The target is an EthD domain-containing protein from an unclassified Rhodococcus.

Target sequence: MVKLIILIKRRPDITHAEFRDRYERHASLALNYLKDVLIDYRRSYPVKEHPYMSAETGIEPSQFEYDVVTEMRLRSKEDLNVLFSILAEPKVKEVIRADGETFQDPTSIRILVCEEERSKLSDDTVTF

Starting nanobody, numbered sequentially rather than by an antibody scheme: EVQLVESGGGLVQAGGSLRLSCVASGIISDDDVMAWYRQPPGNERDWVATIIGDYTSYADSVKGRFTVSRDNAKNTLYLQMNSLEPEDTATYYCWDVIRDIWGQGTLVTVSS

Modelled complex:
């Protein structure tokens, strides 16, 4: 399996709350085109302020400049090709990129292709 | 602002080779997603190859014949095309996927 990690900064003229709200809607829009190629799609928004971040706990505020860490999991390397081919289609590009430009800084975007390793945990302990 | 300029196209006989270049006016790095596309006469653009860091991927029609590579010191993306066939006749474009910047294209004509 292949994982993309995508780092994005918000546009400077919107708040973190506005960015998160717009990106969650953008993710739903993107799934109209990407749902058949993606097996997992996640957005993680770094916490900048937290009650446990102090000199007393030794936990410092994040120095990370990106506003979101996005994860896309694909079945194979070949599906990266399919993903970018979909994003290159004129109709898809007009919809997805135009929407993205309303809230994200396109010059900030960084992409990592990752191999993922997972620790075995007690999955037979899942309870409700 | 990054601009992309393709070169190295031309007329070549079937079975021949060409090396295309795409020079970026700004810095490109291993973090960038770069791709080659081609547009055959009268047709839509088709994906050819993608490069992300050391990862490369190819369309089935060009696998084993074409190789994409990058020289970050020269801000240049390459496409080495071997064993060319008349069906490879197209205008070839490089694409900076993240910045959504396309070059103007370079024409490759493969004669039989």
């Amino acid at each position: 399996m292949v994982k993309l990690i995508i780092l994005i900064k918000r546009r400077p003229d919107i708040t973190h709350a506005e960015f998160r709200d717009r990106y969650e809607r953008h993710a739903s829009l993107a799934l109209n085109y990407l749902k058949d190629v993606l097996i997992d799609y996640r957005r993680s928004y770094p916490v900048k302020e937290h009650p446990y971040m102090s000199a007393e706990t030794g936990i410092e505020p994040s120095q990370f400049e990106y506003d979101v860490v996005t994860e896309m999991r694909l079945r194979s390397k070949e599906d990266l090709n399919v993903l970018f081919s979909i994003l290159a289609e004129p109709k898809v590009k007009e919809v997805i990129r135009a929407d993205g430009e309303t809230f994200q800084d396109p010059t900030s975007i960084r992409i990592l292709v990752c191999e993922e390793e997972r620790s075995k945990l007690s999955d037979d302990t899942v309870t409700f | 602002e990054v601009q992309l300029v393709e070169s190295g196209g031309g007329l070549v006989q079937a079975g021949g080779s060409l090396r295309l270049s795409c020079v970026a006016s700004g810095i490109i790095s291993d973090d960038d997603v770069m791709a080659w596309y081609r547009q055959p006469p009268g047709n839509e653009r088709d994906w050819v190859a993608t490069i992300i860091g050391d990862y490369t991927s190819y369309a089935d029609s060009v696998k084993g014949r074409f190789t994409v590579s990058r020289d970050n010191a020269k801000n240049t993306l390459y496409l080495q095309m071997n064993s060319l066939e008349p069906e490879d006749t197209a205008t070839y474009y490089c694409w900076d996927v993240i910045r959504d910047i396309w070059g103007q294209g370079t024409l490759v004509t493969v004669s039989s």

All structures and outcomes here are computed predictions, untested by experiment.

## Mutant 1: I98W

In the binder's CDR3, I98 rests against target I109 and I111. Replacing it with tryptophan is computed to be unfavorable, so the starting design remains the running best. The mutant has no reliably predicted pose, but the indole may be too bulky for this hydrophobic patch.

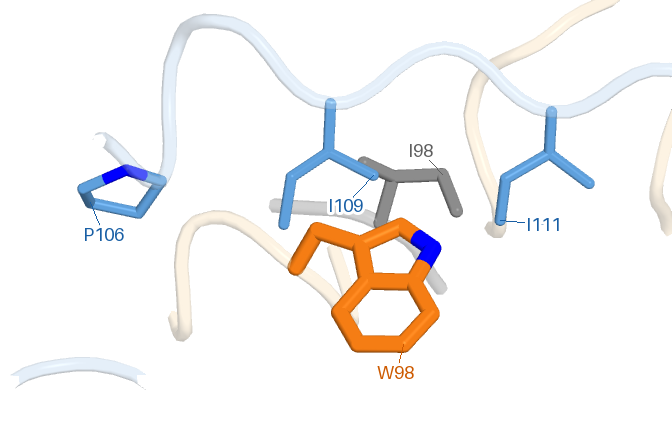
I98W, with the old side chain in gray, the new one in orange, and target P106, I109 and I111 in blue. Only one of the repeated predictions is pictured each time, with dashes for its possible hydrogen bonds; a bond that most other predictions lack is treated as absent in the text.

## Mutant 2: S57G

S57, in the binder's CDR2, only grazes target N81. The change to glycine is computed to be favorable and enters the running best. G57 makes the same marginal contact, which leaves the gain unexplained; perhaps glycine's small size or backbone freedom lets its neighbors settle.

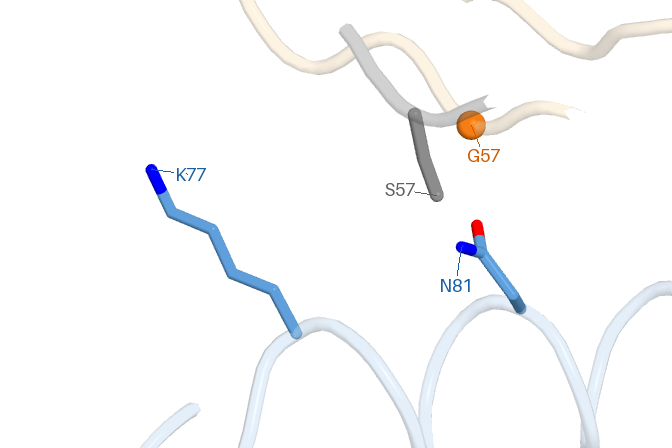
S57G beside target K77 and N81.

## Mutant 3: W95I

This substitution shrinks a CDR3 side chain that lies against target A88 and K93. It is computed to be favorable and is carried forward.

I95 has no lasting contact with the target, but the interface shifts around it. Binder Y37 gains a hydrogen bond to the backbone of target A88, and the backbone of binder Y58 gains one to target N81. Binder W47, T50 and Y55 lose some packing, and binder R99 approaches the similarly charged target R110. Removing the indole probably allows a seating that outweighs these costs.

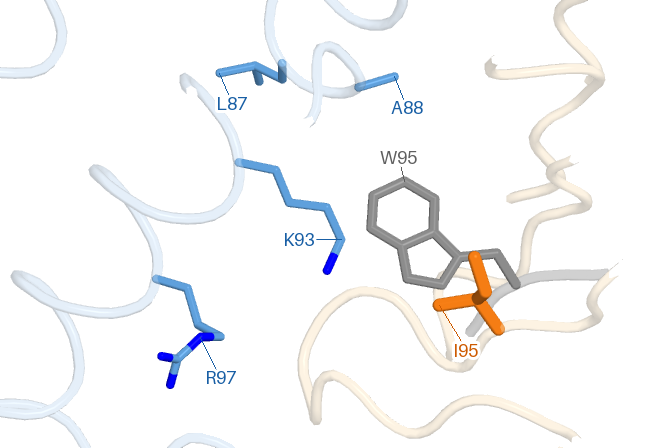
W95I with target L87, A88, K93 and R97.

## Mutant 4: D31Q

In CDR1, D31 packs against target R110 and forms a salt bridge with it. Glutamine here is computed to be about neutral and is not kept. Q31 touches target R110 and L112, and its backbone hydrogen-bonds to that of target I111. These additions may just offset the lost charge pair.

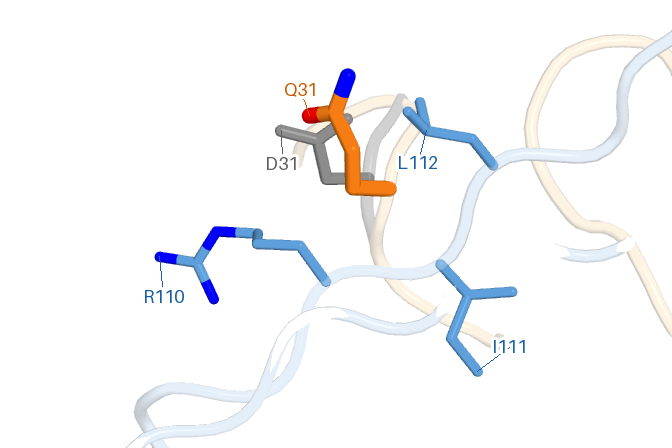
D31Q near target R110, I111 and L112.

## Mutant 5: I52L

The CDR2 residue I52 sits on a hydrophobic cluster of target F84, I111 and V113. Its isomer leucine is computed to be favorable, giving a new running best.

L52 keeps target I111 and V113 but leaves F84, which binder W47 and T50 now contact. Binder Y55 trades a hydrogen bond to target N81 for packing against K77. Since the size is unchanged, the likely advantage is shape: leucine branches farther from the backbone.

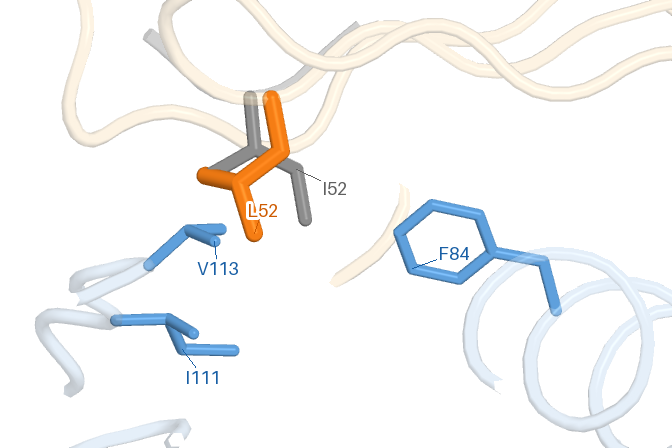
I52L with target F84, I111 and V113.

## Mutant 6: I98Y

Tyrosine replaces the CDR3 isoleucine that contacts target I109 and I111. The computed effect is unfavorable, and I98 stays. Y98 reaches the same partners and binder D31 gains a backbone hydrogen bond to target I111, but binder W47 and Y55 lose target F84 and K77, respectively. As with tryptophan, a large ring may be hard to accommodate here.

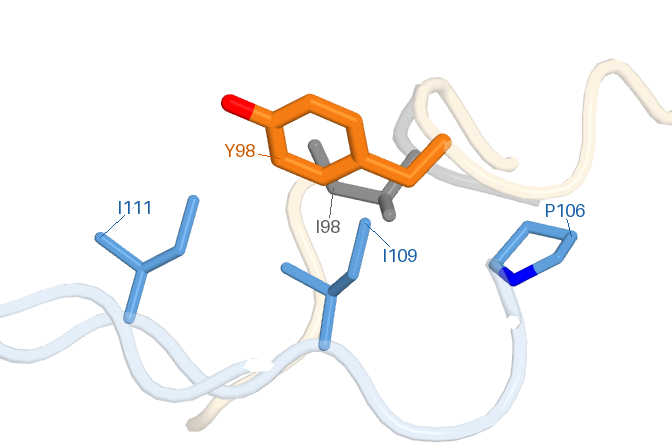
I98Y beside target P106, I109 and I111.

## Mutant 7: I95W+V97E

Both substitutions fall in CDR3, where I95 has no steady partner and V97 brushes target K93. Together they are computed to be strongly unfavorable and are dropped.

W95 packs against target K93, and the E97 backbone hydrogen-bonds to target R97, while binder I98 loses target I111. The restored tryptophan plausibly contributes, given mutant 3, but the glutamate's share is unknown.

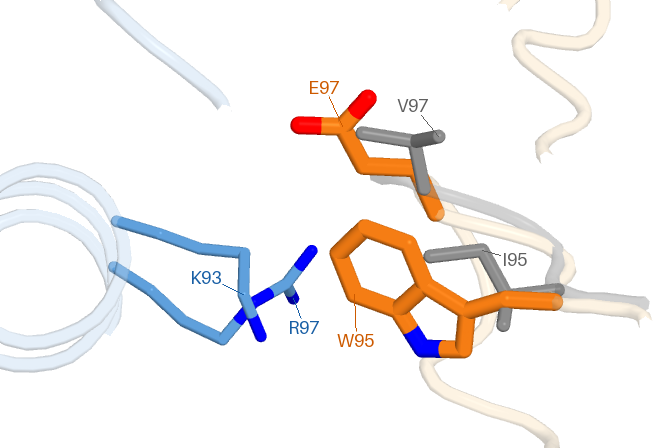
I95W+V97E with target K93 and R97.

## Mutant 8: L52W+G57S

In CDR2, L52 contacts target I111 and V113, while G57 lightly touches target N81 and F84. Enlarging both is computed to be strongly unfavorable, and the running best stands. No dependable pose emerges. Crowding at position 52 may add to the cost of undoing the earlier glycine substitution.

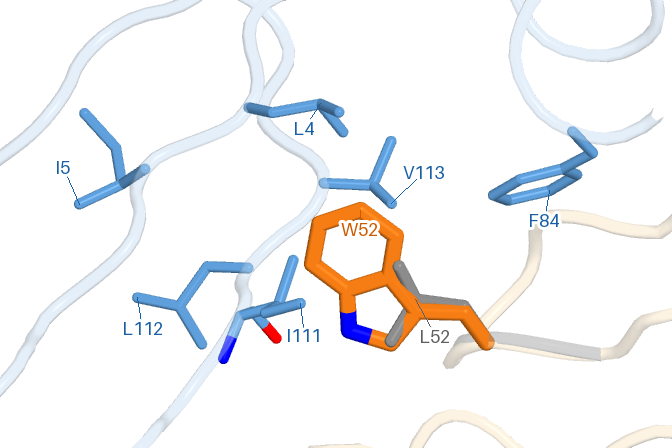
L52W laid onto the earlier design's pose, among target L4, I5, F84, I111, L112 and V113.

## Mutant 9: D31L+Y55F

D31 in CDR1 forms its salt bridge with target R110, and Y55 in CDR2 leans on target K77 and L80. The more hydrophobic pair is computed to be favorable, and both substitutions join the running best.

L31 packs against target R110 and L112, with a backbone-to-backbone hydrogen bond to I111. F55, lacking the hydroxyl, lies against target L80, N81 and F84. Better burial of nonpolar surface is a reasonable explanation, though neither substitution can be credited alone.

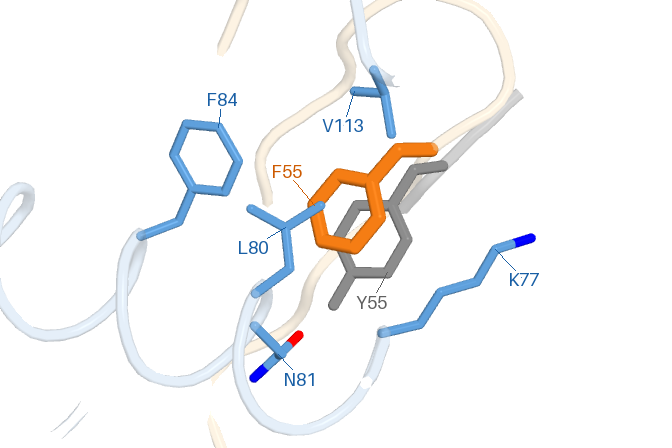
Y55F with target K77, L80, N81, F84 and V113.

## Mutant 10: R99W

R99 in CDR3 touches target T107 and hydrogen-bonds to its backbone, while lying near the positive target R110. Tryptophan is computed to be unfavorable, so arginine is retained. W99 still touches T107 but lacks the hydrogen bond, which may be worth more than relief from charge repulsion.

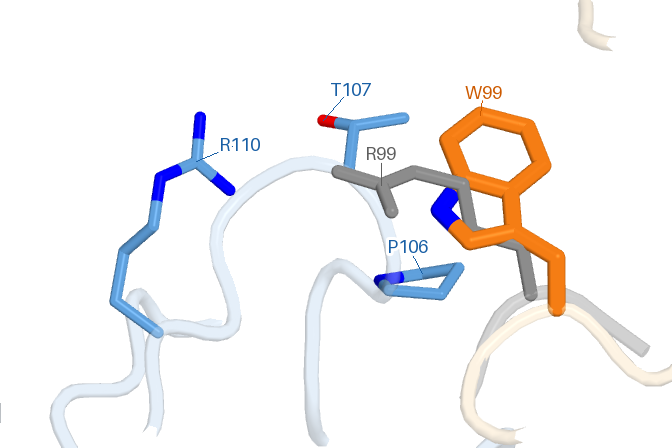
R99W near target P106, T107 and R110.

## Mutant 11: L52M

Binder L52, on target I111 and V113, becomes a longer, unbranched methionine. This is computed to be unfavorable and is set aside. M52 keeps both partners and adds target F84, so lost contacts are not the explanation. Methionine may fit less neatly or pay more to order its flexible chain.

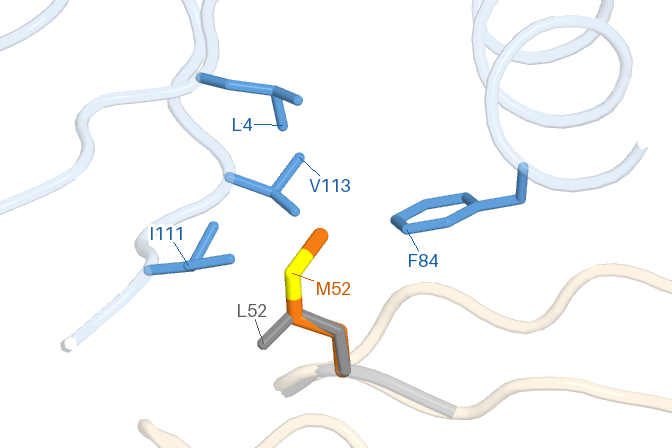
L52M among target L4, F84, I111 and V113.

## Mutant 12: L31N

Binder L31 contacts target R110 and L112 and pairs its backbone with that of target I111. With asparagine, the computed outcome is essentially unchanged, and leucine stays. N31 loses L112 but keeps R110 and hydrogen-bonds to the I111 backbone, suggesting that this site accepts polar and nonpolar side chains alike.

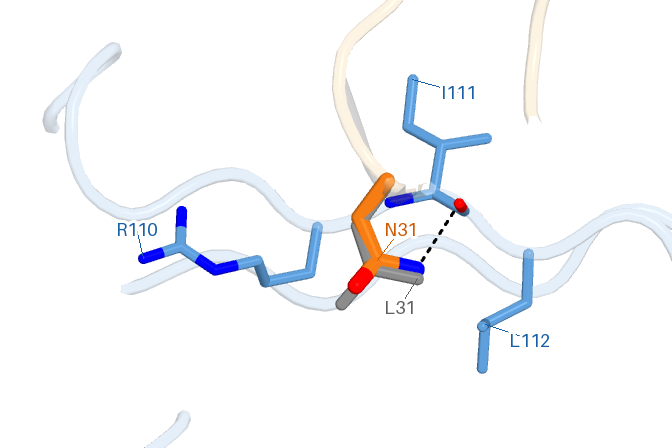
L31N beside target R110, I111 and L112.

## Mutant 13: G57N+D100N

G57 in CDR2 scarcely meets target N81, while D100 in CDR3 forms salt bridges with target K93 and R97. Placing asparagine at both is computed to be strongly unfavorable, and neither is kept.

N57 hydrogen-bonds to target S85 and the N81 backbone, but binder Y58 loses its own bond to N81, and binder Y37 and T50 lose packing against target A88 and F84. N100 still touches target R97, without the salt bridges. Lost charge pairing, a displaced CDR2, or both could be responsible.

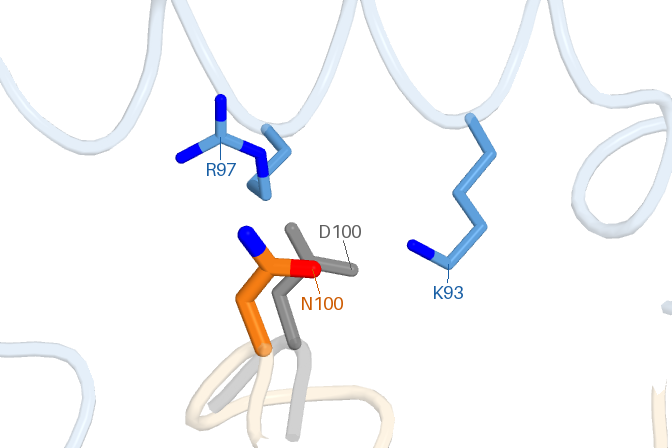
D100N with target K93 and R97.

## Mutant 14: L52F+G57A

These substitutions add bulk at binder L52, on target I111 and V113, and at binder G57, just within reach of target N81. The computed result is strongly unfavorable, leaving the running best unchanged.

F52 adds target F84, and A57 presses against N81. Elsewhere, binder L31, F55 and I98 lose target L112, N81 and I111, respectively. The combined bulk may prop the two surfaces apart.

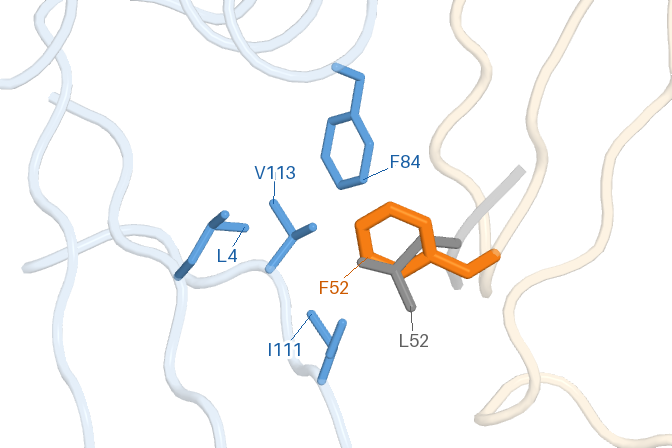
L52F among target L4, F84, I111 and V113.

## Mutant 15: L31N+L52W

Binder L31 and L52 meet the same target strand, the first packing against R110 and L112 and the second against I111 and V113. This double mutant is computed to be strongly unfavorable and is discarded.

W52 spreads onto target L4, F84 and L112 as well, while N31 only skims the strand, with no hydrogen bond. Since L31N alone is about neutral, tryptophan is the likelier cause.

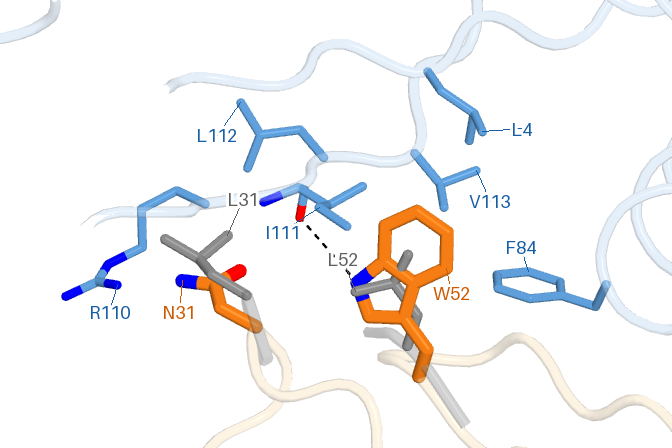
L31N+L52W with target L4, F84 and R110 through V113.

## Mutant 16: L52W

Here only binder L52, the partner of target I111 and V113, changes. Tryptophan by itself is computed to be strongly unfavorable, so leucine remains.

W52 additionally touches target L4, L80, F84 and L112, and binder Y37 shifts its packing from target A88 to K93. Touching more residues need not mean fitting better: the indole probably forces the binder into a poorer position.

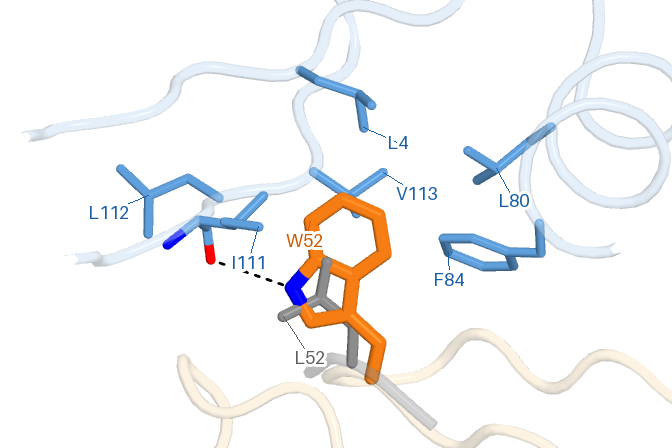
L52W among target L4, L80, F84, I111, L112 and V113.

## Mutant 17: F55L

Binder F55 lies along a target helix at L80, N81 and F84. Exchanging it for leucine is computed to make little difference, and phenylalanine is kept. L55 holds on to target L80 and finds K77 and V113 in place of the others. One set of packing contacts seems able to stand in for another.

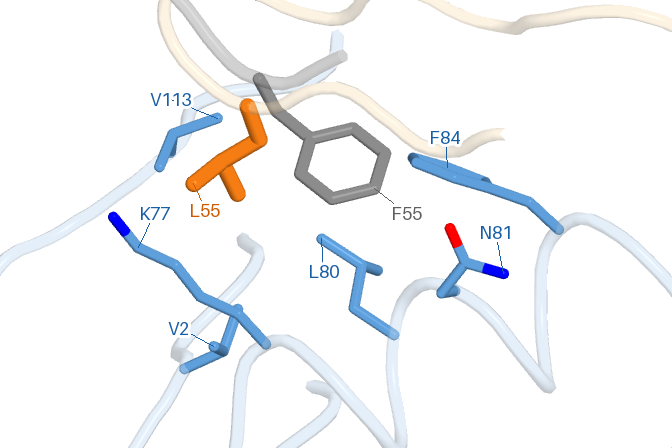
F55L with target V2, K77, L80, N81, F84 and V113.

## Mutant 18: G57K+D100S

Binder G57 has only a glancing contact with target N81, whereas binder D100 pairs with the charges of target K93 and R97. The combination is computed to be strongly unfavorable and is not adopted. No trustworthy pose is available to explain why. Lysine may crowd position 57, and serine cannot form the aspartate's salt bridges.

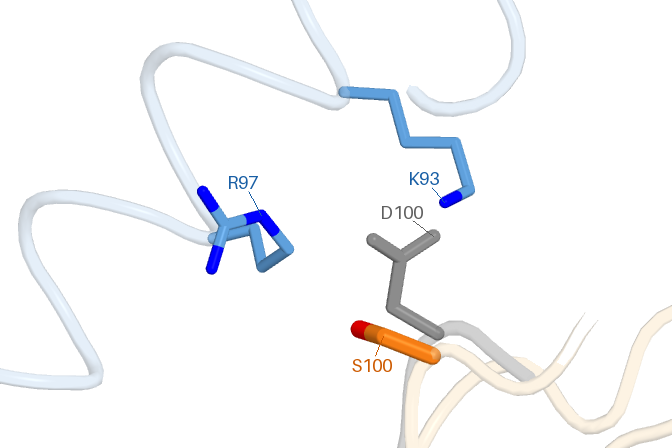
D100S laid onto the earlier design's pose, beside target K93 and R97.

## Mutant 19: D32Y+V97Y

D32 in CDR1 hardly reaches target R110, and V97 in CDR3 makes similarly faint contact with target K93. Tyrosines at both positions are computed to be favorable, and this mutant becomes the running best.

Y32 packs against target R110 and hydrogen-bonds to it. Y97 lies against target L87 and K93 and hydrogen-bonds to the L87 backbone. Binder R99 also no longer sits close to the charge of R110. The rings probably fill underused space, though their contributions cannot be separated.

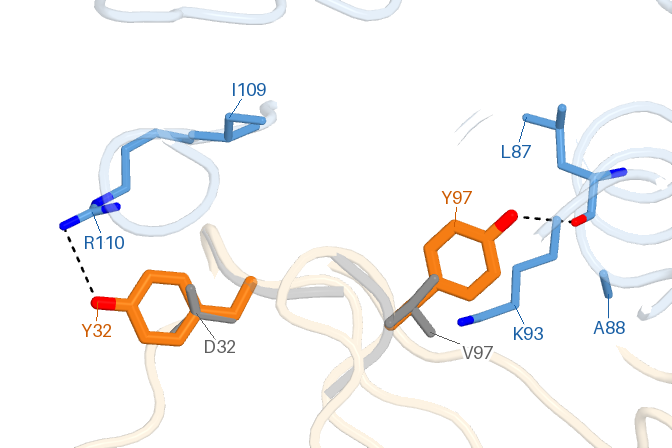
D32Y+V97Y with target L87, A88, K93, I109 and R110.

## What the predictions favor

The best design overall carries D31L+D32Y+I52L+Y55F+S57G+W95I+V97Y. It is computed to be far more favorable than the start, with a confidently predicted interface.

Final sequence: EVQLVESGGGLVQAGGSLRLSCVASGIISDLYVMAWYRQPPGNERDWVATILGDFTGYADSVKGRFTVSRDNAKNTLYLQMNSLEPEDTATYYCIDYIRDIWGQGTLVTVSS

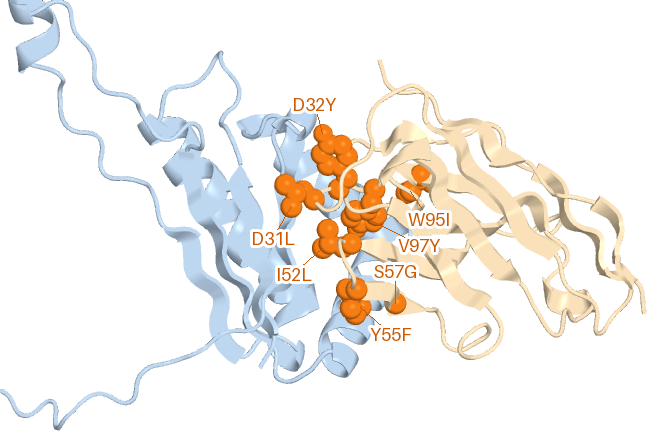
The final complex, with the target in pale blue, the binder in pale orange, and side chains that differ from the start as orange spheres.

The predictions favor moderately sized hydrophobic side chains over target F84, I109, I111 and V113, supplied here by binder V33, L52 and I98, with help from T50. Leucine is the best residue tried at position 52, and isoleucine at 98. Binder position 55 accepts phenylalanine or leucine against target L80. Glycine is preferred at binder position 57 and isoleucine at 95, apparently leaving room for binder Y58 and Y37 to hydrogen-bond to target N81 and A88.

Around this core, the favored design pairs tyrosines at 32 and 97 with target R110 and L87, R99 with target T107, and a negative D100 with target K93 and R97. Binder position 31 is more tolerant, taking leucine or asparagine beside the backbone of target I111.

The predictions argue against methionine and especially tryptophan at binder position 52, large aromatics at 98, and tryptophan at 95 or 99. Phenylalanine at 52, alanine, asparagine or lysine at 57, and loss of the charge at 100 also look risky, although each appears only alongside another substitution.